# Substitutions in a minibinder against a gammaproteobacterial acyltransferase

Target, an acyltransferase from Gammaproteobacteria: MQGKGLIRLSDGCMLGVYPSANIYNGECYLEARSASATVDIGQQVYINNDAIIIADKSSISIGDNTLIGPRFICFDSNFHPLHPNKRLSSDYSCKPVRIGRNVFIGANVTVLQGVNIGDNSVIGAGSVISQDVPANVIVKAGLELAFFDLK

Starting binder: MPVLRVRVRQRDGEAEVTARVPDADLEVIVPPDFTATRTRFDGYHEVTLRRPGPLRVSRLEFRAVD

The two are predicted to dock like this:
């Protein structure tokens, strides 16, 4: 009996809010593209302005107490197959994204499909996260991911 | 396809949340501090929620249904 596409914001969430360089004109965009797609934002999550979060066929979840800087982008989908012979078909990768509890994400971070970010980790501004991030580490932006212990 | 889209805006001391879905009904769990307006357009349903102050919720849920 369950329905088509779901977007849920749990208690205490703040989206598209102060402090921001443009507190009067910021927005966030959330999308669930199919009946199986879910965007689930945990309790006390803060997401700054201009976030784009799109669940295509799977799910995107953000754990409690996570803080996310402006211009966050997260997709659970490649939207198109990688093989050129199949480019326009529906045969593409779509895997759940899990962002853990108490994660701190800097500005301009992109999280790609199928990524799991462990609890308490810090994602440096400007990062493109294309692989799993362990709990309790710092990711600094660069050409390759590097993991550092929290201090 | 019933693509569920939600936009969250902050403007001039008010939070505005607009949810839209084509060719489906839209179920919304609305906290008591929001004012909700439903509008039917050709081919889609839209719900706009407004409250004074920033978007801070006691639970907000959007579900596209048949």
């Amino acid at each position: 009996m369950q329905g088509k596409g779901l977007i849920r914001l749990s208690d205490g969430c703040m989206l598209g809010v102060y402090p921001s360089a443009n507190i009067y004109n910021g927005e966030c965009y959330l999308e669930a593209r199919s009946a199986s797609a879910t965007v689930d934002i945990g309790q006390q999550v803060y997401i700054n302005n201009d976030a784009i979060i799109i669940a295509d066929k799977s799910s995107i979840s953000i754990g409690d107490n996570t803080l996310i800087g402006p211009r966050f982008i997260c997709f659970d989908s490649n939207f198109h197959p990688l093989h050129p012979n199949k480019r326009l078909s529906s045969d593409y990768s779509c895997k759940p994204v899990r962002i853990g509890r108490n994660v701190f994400i800097g500005a301009n971070v992109t999280v790609l499909q199928g990524v799991n970010i462990g609890d308490n980790s810090v994602i440096g501004a400007g990062s493109v996260i294309s692989q799993d991030v362990p709990a309790n580490v710092i990711v600094k932006a660069g050409l390759e991911l590097a993991f550092f212990d929290l201090k | 396809m019933p693509v569920l889209r939600v936009r969250v805006r902050q403007r001039d001391g008010e939070a505005e949340v607009t949810a839209r879905v084509p060719d489906a009904d839209l179920e919304v769990i609305v906290p008591p501090d929001f004012t909700a307006t439903r509008t039917r357009f050709d081919g889609y349903h839209e719900v706009t929620l407004r409250r004074p102050g920033p978007l801070r919720v006691s639970r907000l849920e959007f579900r596209a249904v048949d």

All structures and effects described here are computed predictions, not measurements, and may not reflect real binding.

## The binder's interface strands and neighbouring loops

Binding-wise, the variant with Gly13 to Asp and Arg59 to Pro was predicted to be essentially unchanged. Both substitutions lay in binder loops, and position 13 made no steady target contact either way. Pro59 rested against target Ser10 and Asp11, which the arginine had only grazed, while binder Gln10 lost its backbone hydrogen bond to target Gly26. The starting design remained the baseline.

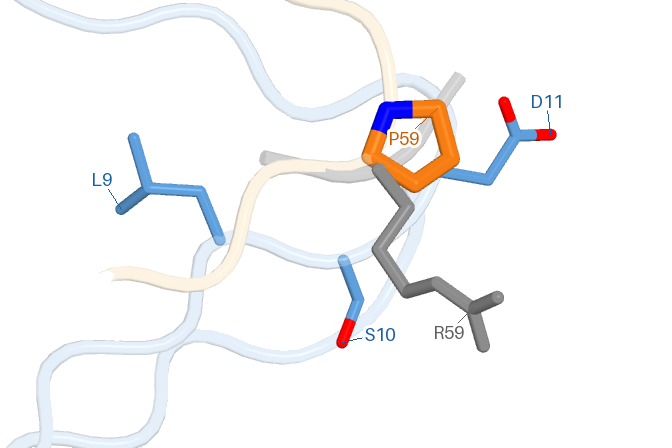
Arg59 to Pro beside target Leu9, Ser10 and Asp11, with the old side chain gray, the new one orange and target residues blue. These views use one predicted model apiece and draw its polar contacts as dashes; some don't hold up in repeat predictions, and the text doesn't count them.

For Arg56 to Asn with Phe62 to His, the predicted outcome was a greatly destabilized complex with no reliable placement of the binder. Arg56 had lain against target Met14, and Phe62, in the binder's C-terminal strand, had both packed and paired backbones with target Ile7. A polar histidine may suit that hydrophobic neighbour poorly.

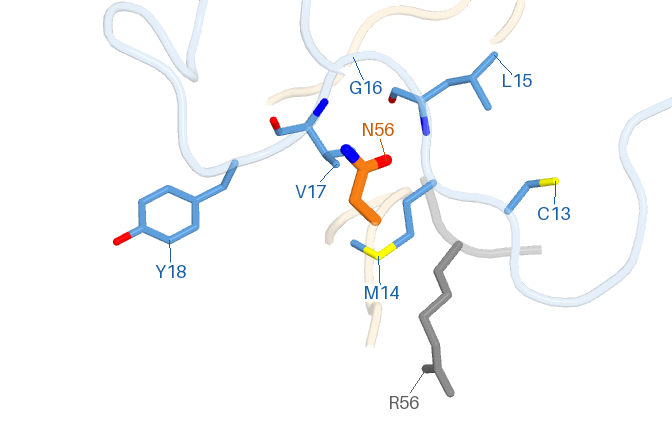
Arg56 to Asn, overlaid on the baseline pose near target Cys13, Met14 and Leu15.

Arg7 to Ile, Arg11 to Lys, Arg56 to Asn and Ala64 to Leu together appeared, in the model, to impair binding. Ile7, in the binder's first strand, touched target Glu27 and Tyr29 but could not replace the arginine's salt bridge to Glu27. Asn56 only brushed target Met14, Leu64 lost contact with target Lys4, and binder Phe62 stopped packing against target Ile7. Lys11, like its predecessor, scarcely reached target Tyr24.

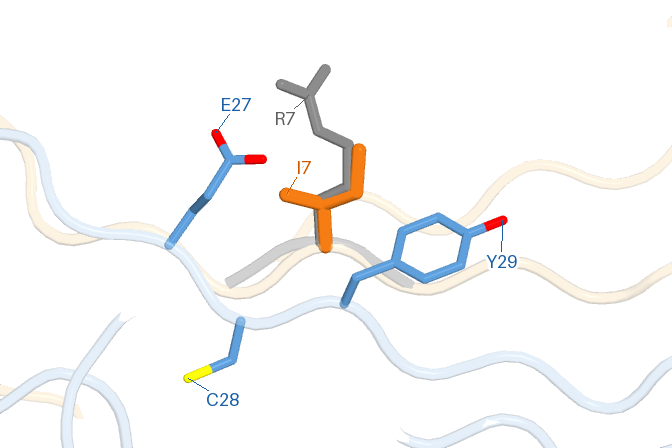
Arg7 to Ile beside target Glu27, Cys28 and Tyr29.

Grafting Val8 to Thr, Asp12 to Asn, Arg59 to Met and Leu60 to Phe onto the baseline was predicted to loosen its grip, and the pose became uncertain. Val8 and Leu60 had packed against target Leu15 and Leu9, respectively, whereas the two loop residues had been marginal. A hydroxyl at 8 or a bulkier ring at 60 may have disturbed this hydrophobic patch.

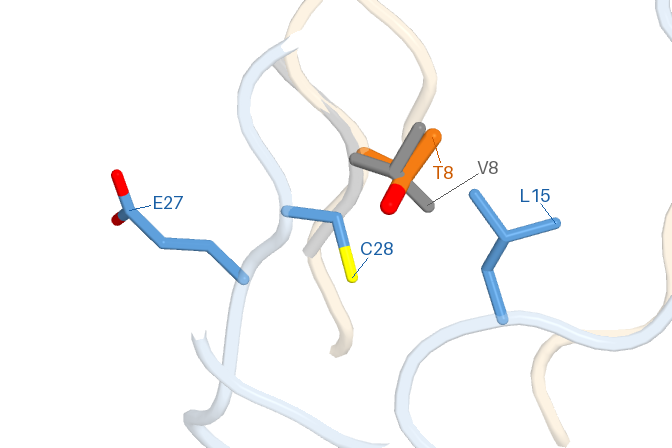
Val8 to Thr beside target Leu15, Glu27 and Cys28.

## The first strand, the loop at target Tyr24 and other sites

The variant with Asp12 to Glu and Thr48 to Val showed improved predicted binding and became the baseline. The longer glutamate packed against target Tyr24, which the aspartate had hardly reached, although binder Gln10 lost its backbone bond to target Gly26. Position 48 had no steady target contact, so any contribution from valine, a good strand former, was probably indirect.

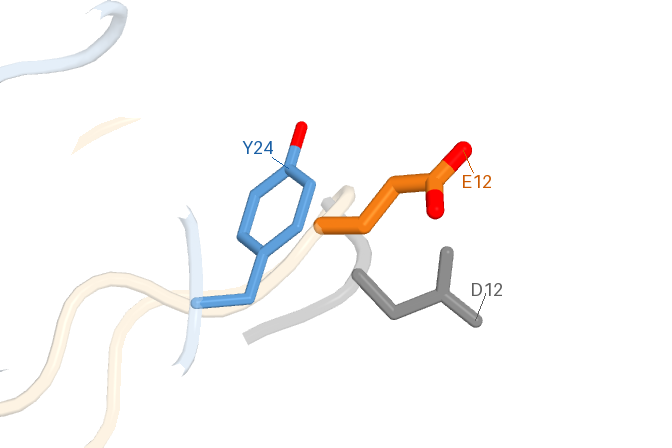
Asp12 to Glu beside target Tyr24.

The computed outcome of Arg9 to Asn with Ser58 to Tyr was severe destabilization, leaving no dependable pose. Arg9 had lain against target Glu27, and Ser58 had just skimmed target Asp11. Removing a positive charge near the glutamate or crowding the loop with a ring could each have been responsible.

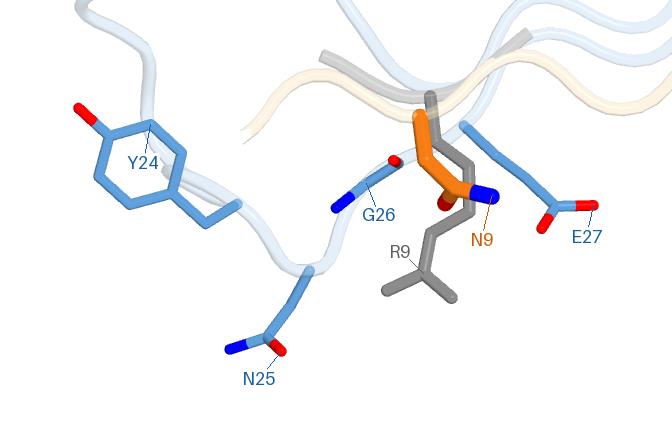
Arg9 to Asn, overlaid on the baseline pose near target Tyr24, Asn25, Gly26 and Glu27.

Val8 to Phe with Ala24 to Pro appeared to improve modelled binding, and both were carried forward. Valine had packed against target Leu15 alone, whereas the ring also reached target Leu9 and Leu30 and kept the backbone bond to target Cys28. Binder Leu55 gained a backbone bond to target Leu15. Fuller coverage of the leucine cluster was a plausible explanation, although Pro24, which made no steady contact, was not tested separately.

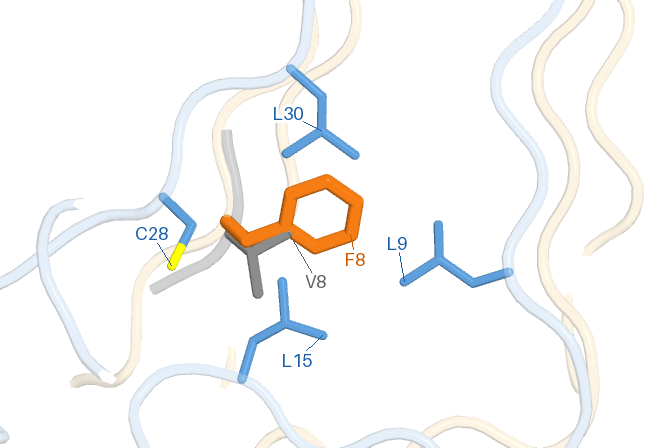
Val8 to Phe among target Leu9, Leu15, Cys28 and Leu30.

Adding Val3 to Pro and Ser58 to Asp to the baseline weakened its predicted grip. Pro3 kept the valine's contacts with target Glu31 and Arg33. Asp58 hydrogen-bonded to the backbone of target Gly12 but brought a like charge near target Asp11. Binder Leu4 gained some packing, while binder Arg5 lost its hydrogen bond to target Tyr29 and its salt bridge to Glu31.

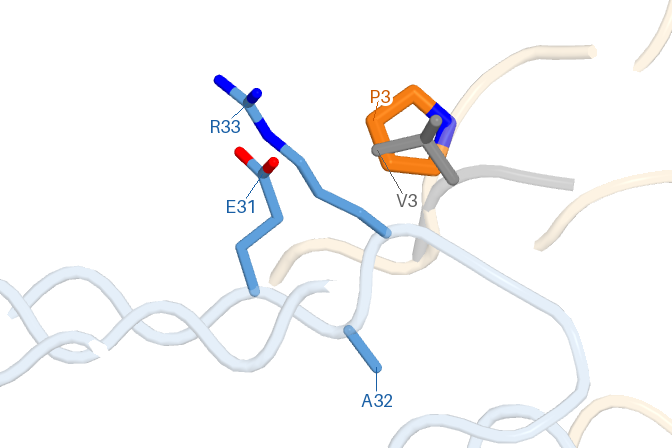
Val3 to Pro beside target Glu31, Ala32 and Arg33.

In binding terms, the variant with Phe8 to Val and Ala64 to Leu was predicted to be badly impaired. Valine gave up target Leu9 and Leu30, and binder Leu55 lost its backbone bond, reversing the earlier gains. Leu64 packed against target Gly5, but binder Phe62 again lost its packing with target Ile7, suggesting that bulk at 64 might displace the C-terminal strand.

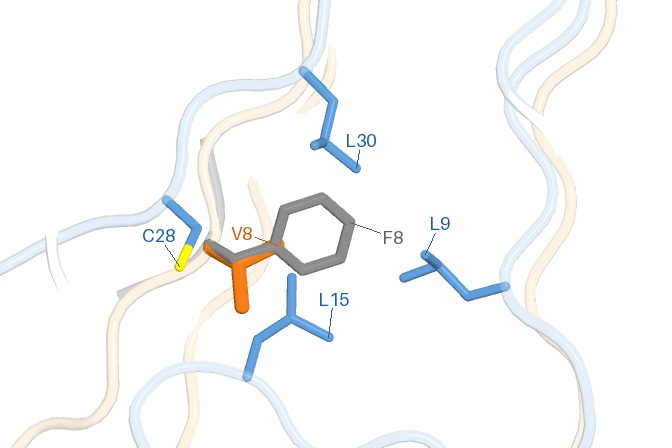
Phe8 to Val among target Leu9, Leu15, Cys28 and Leu30.

For Glu12 to Asp with Phe34 to Leu, the predicted outcome was a much less stable complex. Asp12 no longer held target Tyr24, and binder Leu55 lost its contacts with target Leu15, although binder Gln10 regained its bond to target Gly26. Position 34 made no steady target contact with either side chain and may have acted through the binder's own fold.

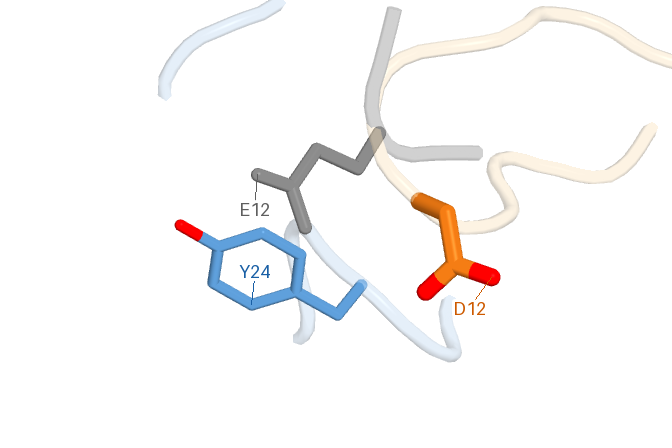
Glu12 to Asp beside target Tyr24.

Glu12 to Asp, Thr18 to Val, Pro24 to Asn and His45 to Val together appeared to strengthen computed binding, giving a new baseline. Here Asp12 exchanged the glutamate's packing for a backbone bond to target Tyr24. Binder Gln10 also packed against Tyr24 and paired with the backbones of target Asn25 and Gly26. Asn24 merely grazed target Lys4, and the valines lay in strands without steady target contact, where they may have supported the fold. The effect of Asp12 therefore seemed to depend on its accompanying substitutions.

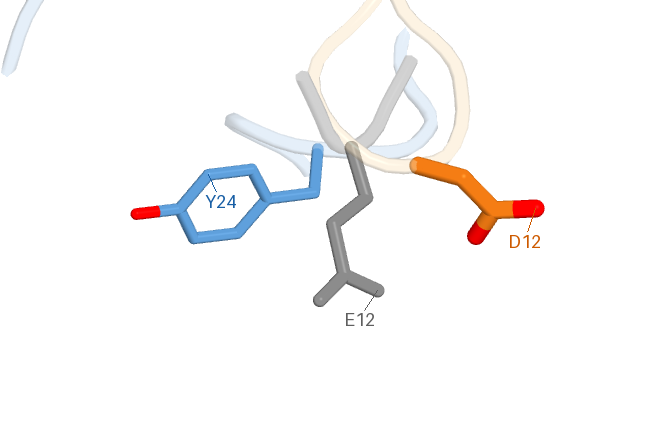
Glu12 to Asp near target Tyr24.

## The strand ends and the loop spanning binder residues 55 to 59

Grafting Leu4 to Arg and Ala64 to Ser onto the baseline sharply loosened its predicted grip, and the binder could not be placed with confidence. Leu4 had packed against target Leu6 and Ile7, and Ala64 against target Lys4. Both replacements were more polar, and arginine seemed particularly ill suited to such hydrophobic neighbours.

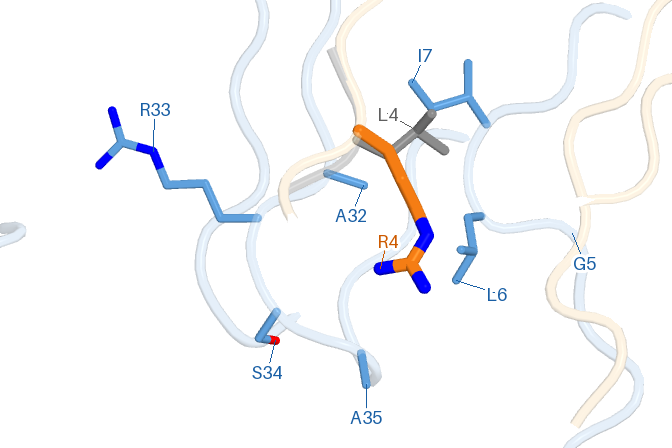
Leu4 to Arg beside target Leu6, Ile7 and Ala32.

Binding-wise, the variant with Val3 to Pro and Ser58 to Asp was predicted to be about level with this baseline and was not adopted. Pro3 retained target Glu31 but not Arg33, and Asp58 again bonded to target Gly12 while sitting near target Asp11. This time binder Arg5 kept its contacts, which might explain why the same pair was better tolerated.

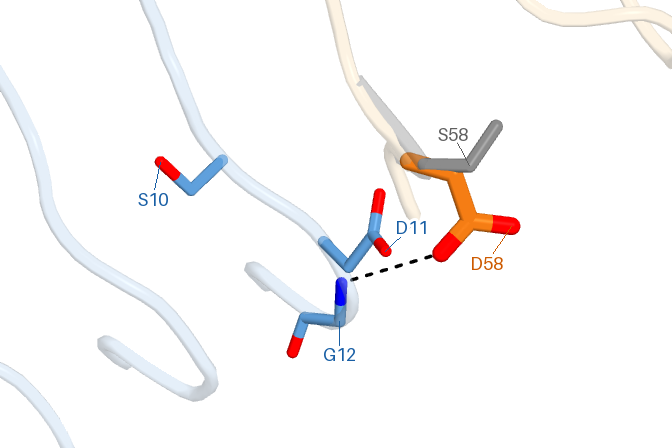
Ser58 to Asp beside target Ser10, Asp11 and Gly12.

The modelled outcome of Val3 to Lys with Glu61 to Pro was strong destabilization, without a credible pose. Lysine introduced a positive charge where valine had touched target Glu31 and Arg33. Glu61 had packed against target Leu6 and Arg8, and a proline there probably distorted the strand between the backbone bonds of binder Leu60 and Phe62.

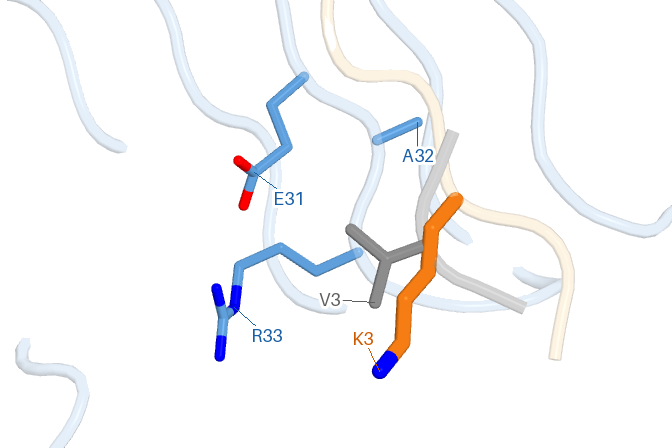
Val3 to Lys, overlaid on the baseline pose near target Glu31, Ala32 and Arg33.

Arg11 to Met, Leu55 to Ile, Arg63 to Asn and Val65 to Glu appeared to impair predicted binding greatly, leaving the pose unresolved. Arg11 had bonded to the backbone of target Tyr24, Leu55 and Arg63 had packed against target Leu15 and Leu6, and Val65 had skimmed target Lys4. With several parts of the interface altered, no single cause could be assigned.

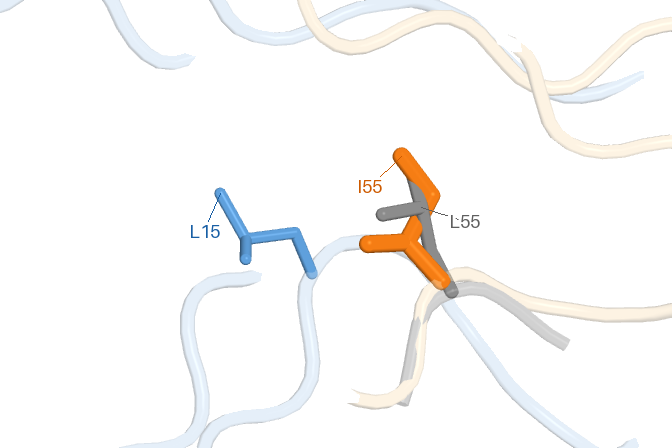
Leu55 to Ile beside target Leu15.

Introducing Ser58 to Phe and Val65 to Leu greatly weakened the baseline's computed grip, and no trustworthy pose emerged. Both original residues had touched the target only lightly, Ser58 along target Leu9 to Gly12. The result resembled that of the Tyr58 variant, hinting that this loop had little room for a ring.

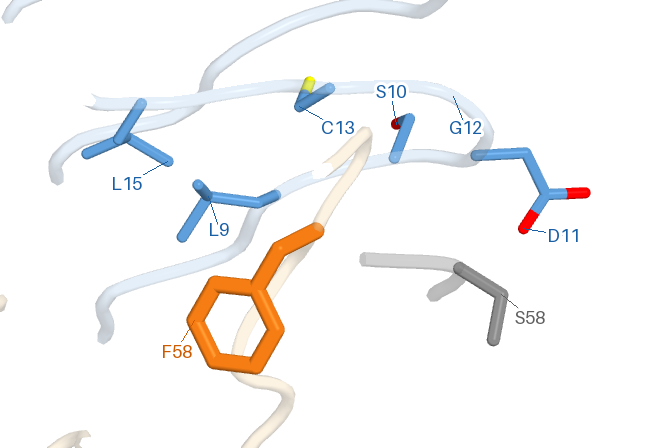
Ser58 to Phe, overlaid on the baseline pose near target Leu9, Ser10, Asp11 and Gly12.

The variant with Leu4 to Val, Phe8 to Val, Leu55 to Val and Ser58 to Lys had severely impaired predicted binding. The smaller side chains lost packing with target Leu6 (position 4), Leu9 and Leu30 (position 8), and Leu15 (position 55), although their backbone bonds survived. Lys58 gained a backbone bond to target Asp11, while binder Gln10 lost its contacts with target Tyr24 to Gly26. Backbone pairing apparently could not compensate for the lost hydrophobic contact.

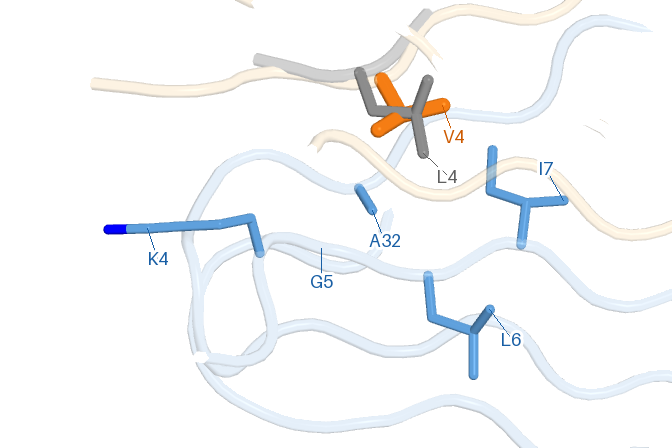
Leu4 to Val beside target Leu6, Ile7 and Ala32.

For Arg11 to Leu with Arg59 to Lys, the predicted outcome was a less stable complex. Leu11 lost the backbone bond to target Tyr24 and only brushed target Asn25, suggesting a shift at the end of the strand. Lys59 kept the hydrogen bond to target Asp11 and avoided the arginine's close approach to target Arg8, but this evidently did not suffice.

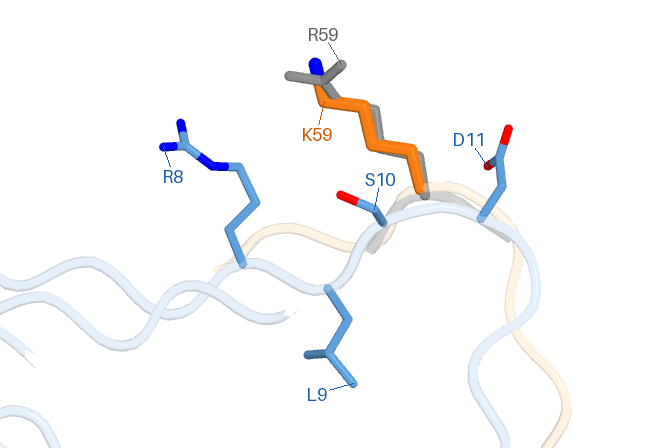
Arg59 to Lys beside target Arg8, Leu9, Ser10 and Asp11.

## Requirements of the target surface

The best design carried Val8 to Phe, Thr18 to Val, Ala24 to Asn, His45 to Val and Thr48 to Val, with Asp12 restored. It had a confidently modelled interface and was predicted to bind far better than the starting design.

Final binder: MPVLRVRFRQRDGEAEVVARVPDNDLEVIVPPDFTATRTRFDGYVEVVLRRPGPLRVSRLEFRAVD

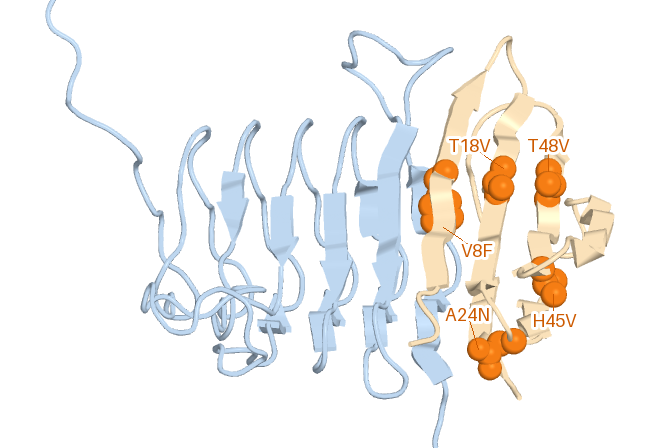
The final complex, with the target pale blue, the binder pale orange and side chains that differ from the start as orange spheres.

Because substitutions were always combined, preferences at single positions remain inferences. The predictions favored two binder strands pairing with the target's backbone: residues 4 to 12 along target Ala32 to Tyr24, and residues 60 to 64 along target Leu9 to Gly5. They favored ample hydrophobic side chains at this interface, with binder Phe8 on target Leu9, Leu15 and Leu30, binder Leu4 and Phe62 on target Ile7, and binder Leu55 on target Leu15. The favored design also kept salt bridges from binder Arg5, Arg7 and Asp66 to target Glu31, Glu27 and Lys4, respectively, and held target Tyr24 with binder Gln10, Arg11 and Asp12.

The predictions argued against shrinking the hydrophobic side chains or making them polar, and against proline at binder position 61, rings at 58 and leucine at 64.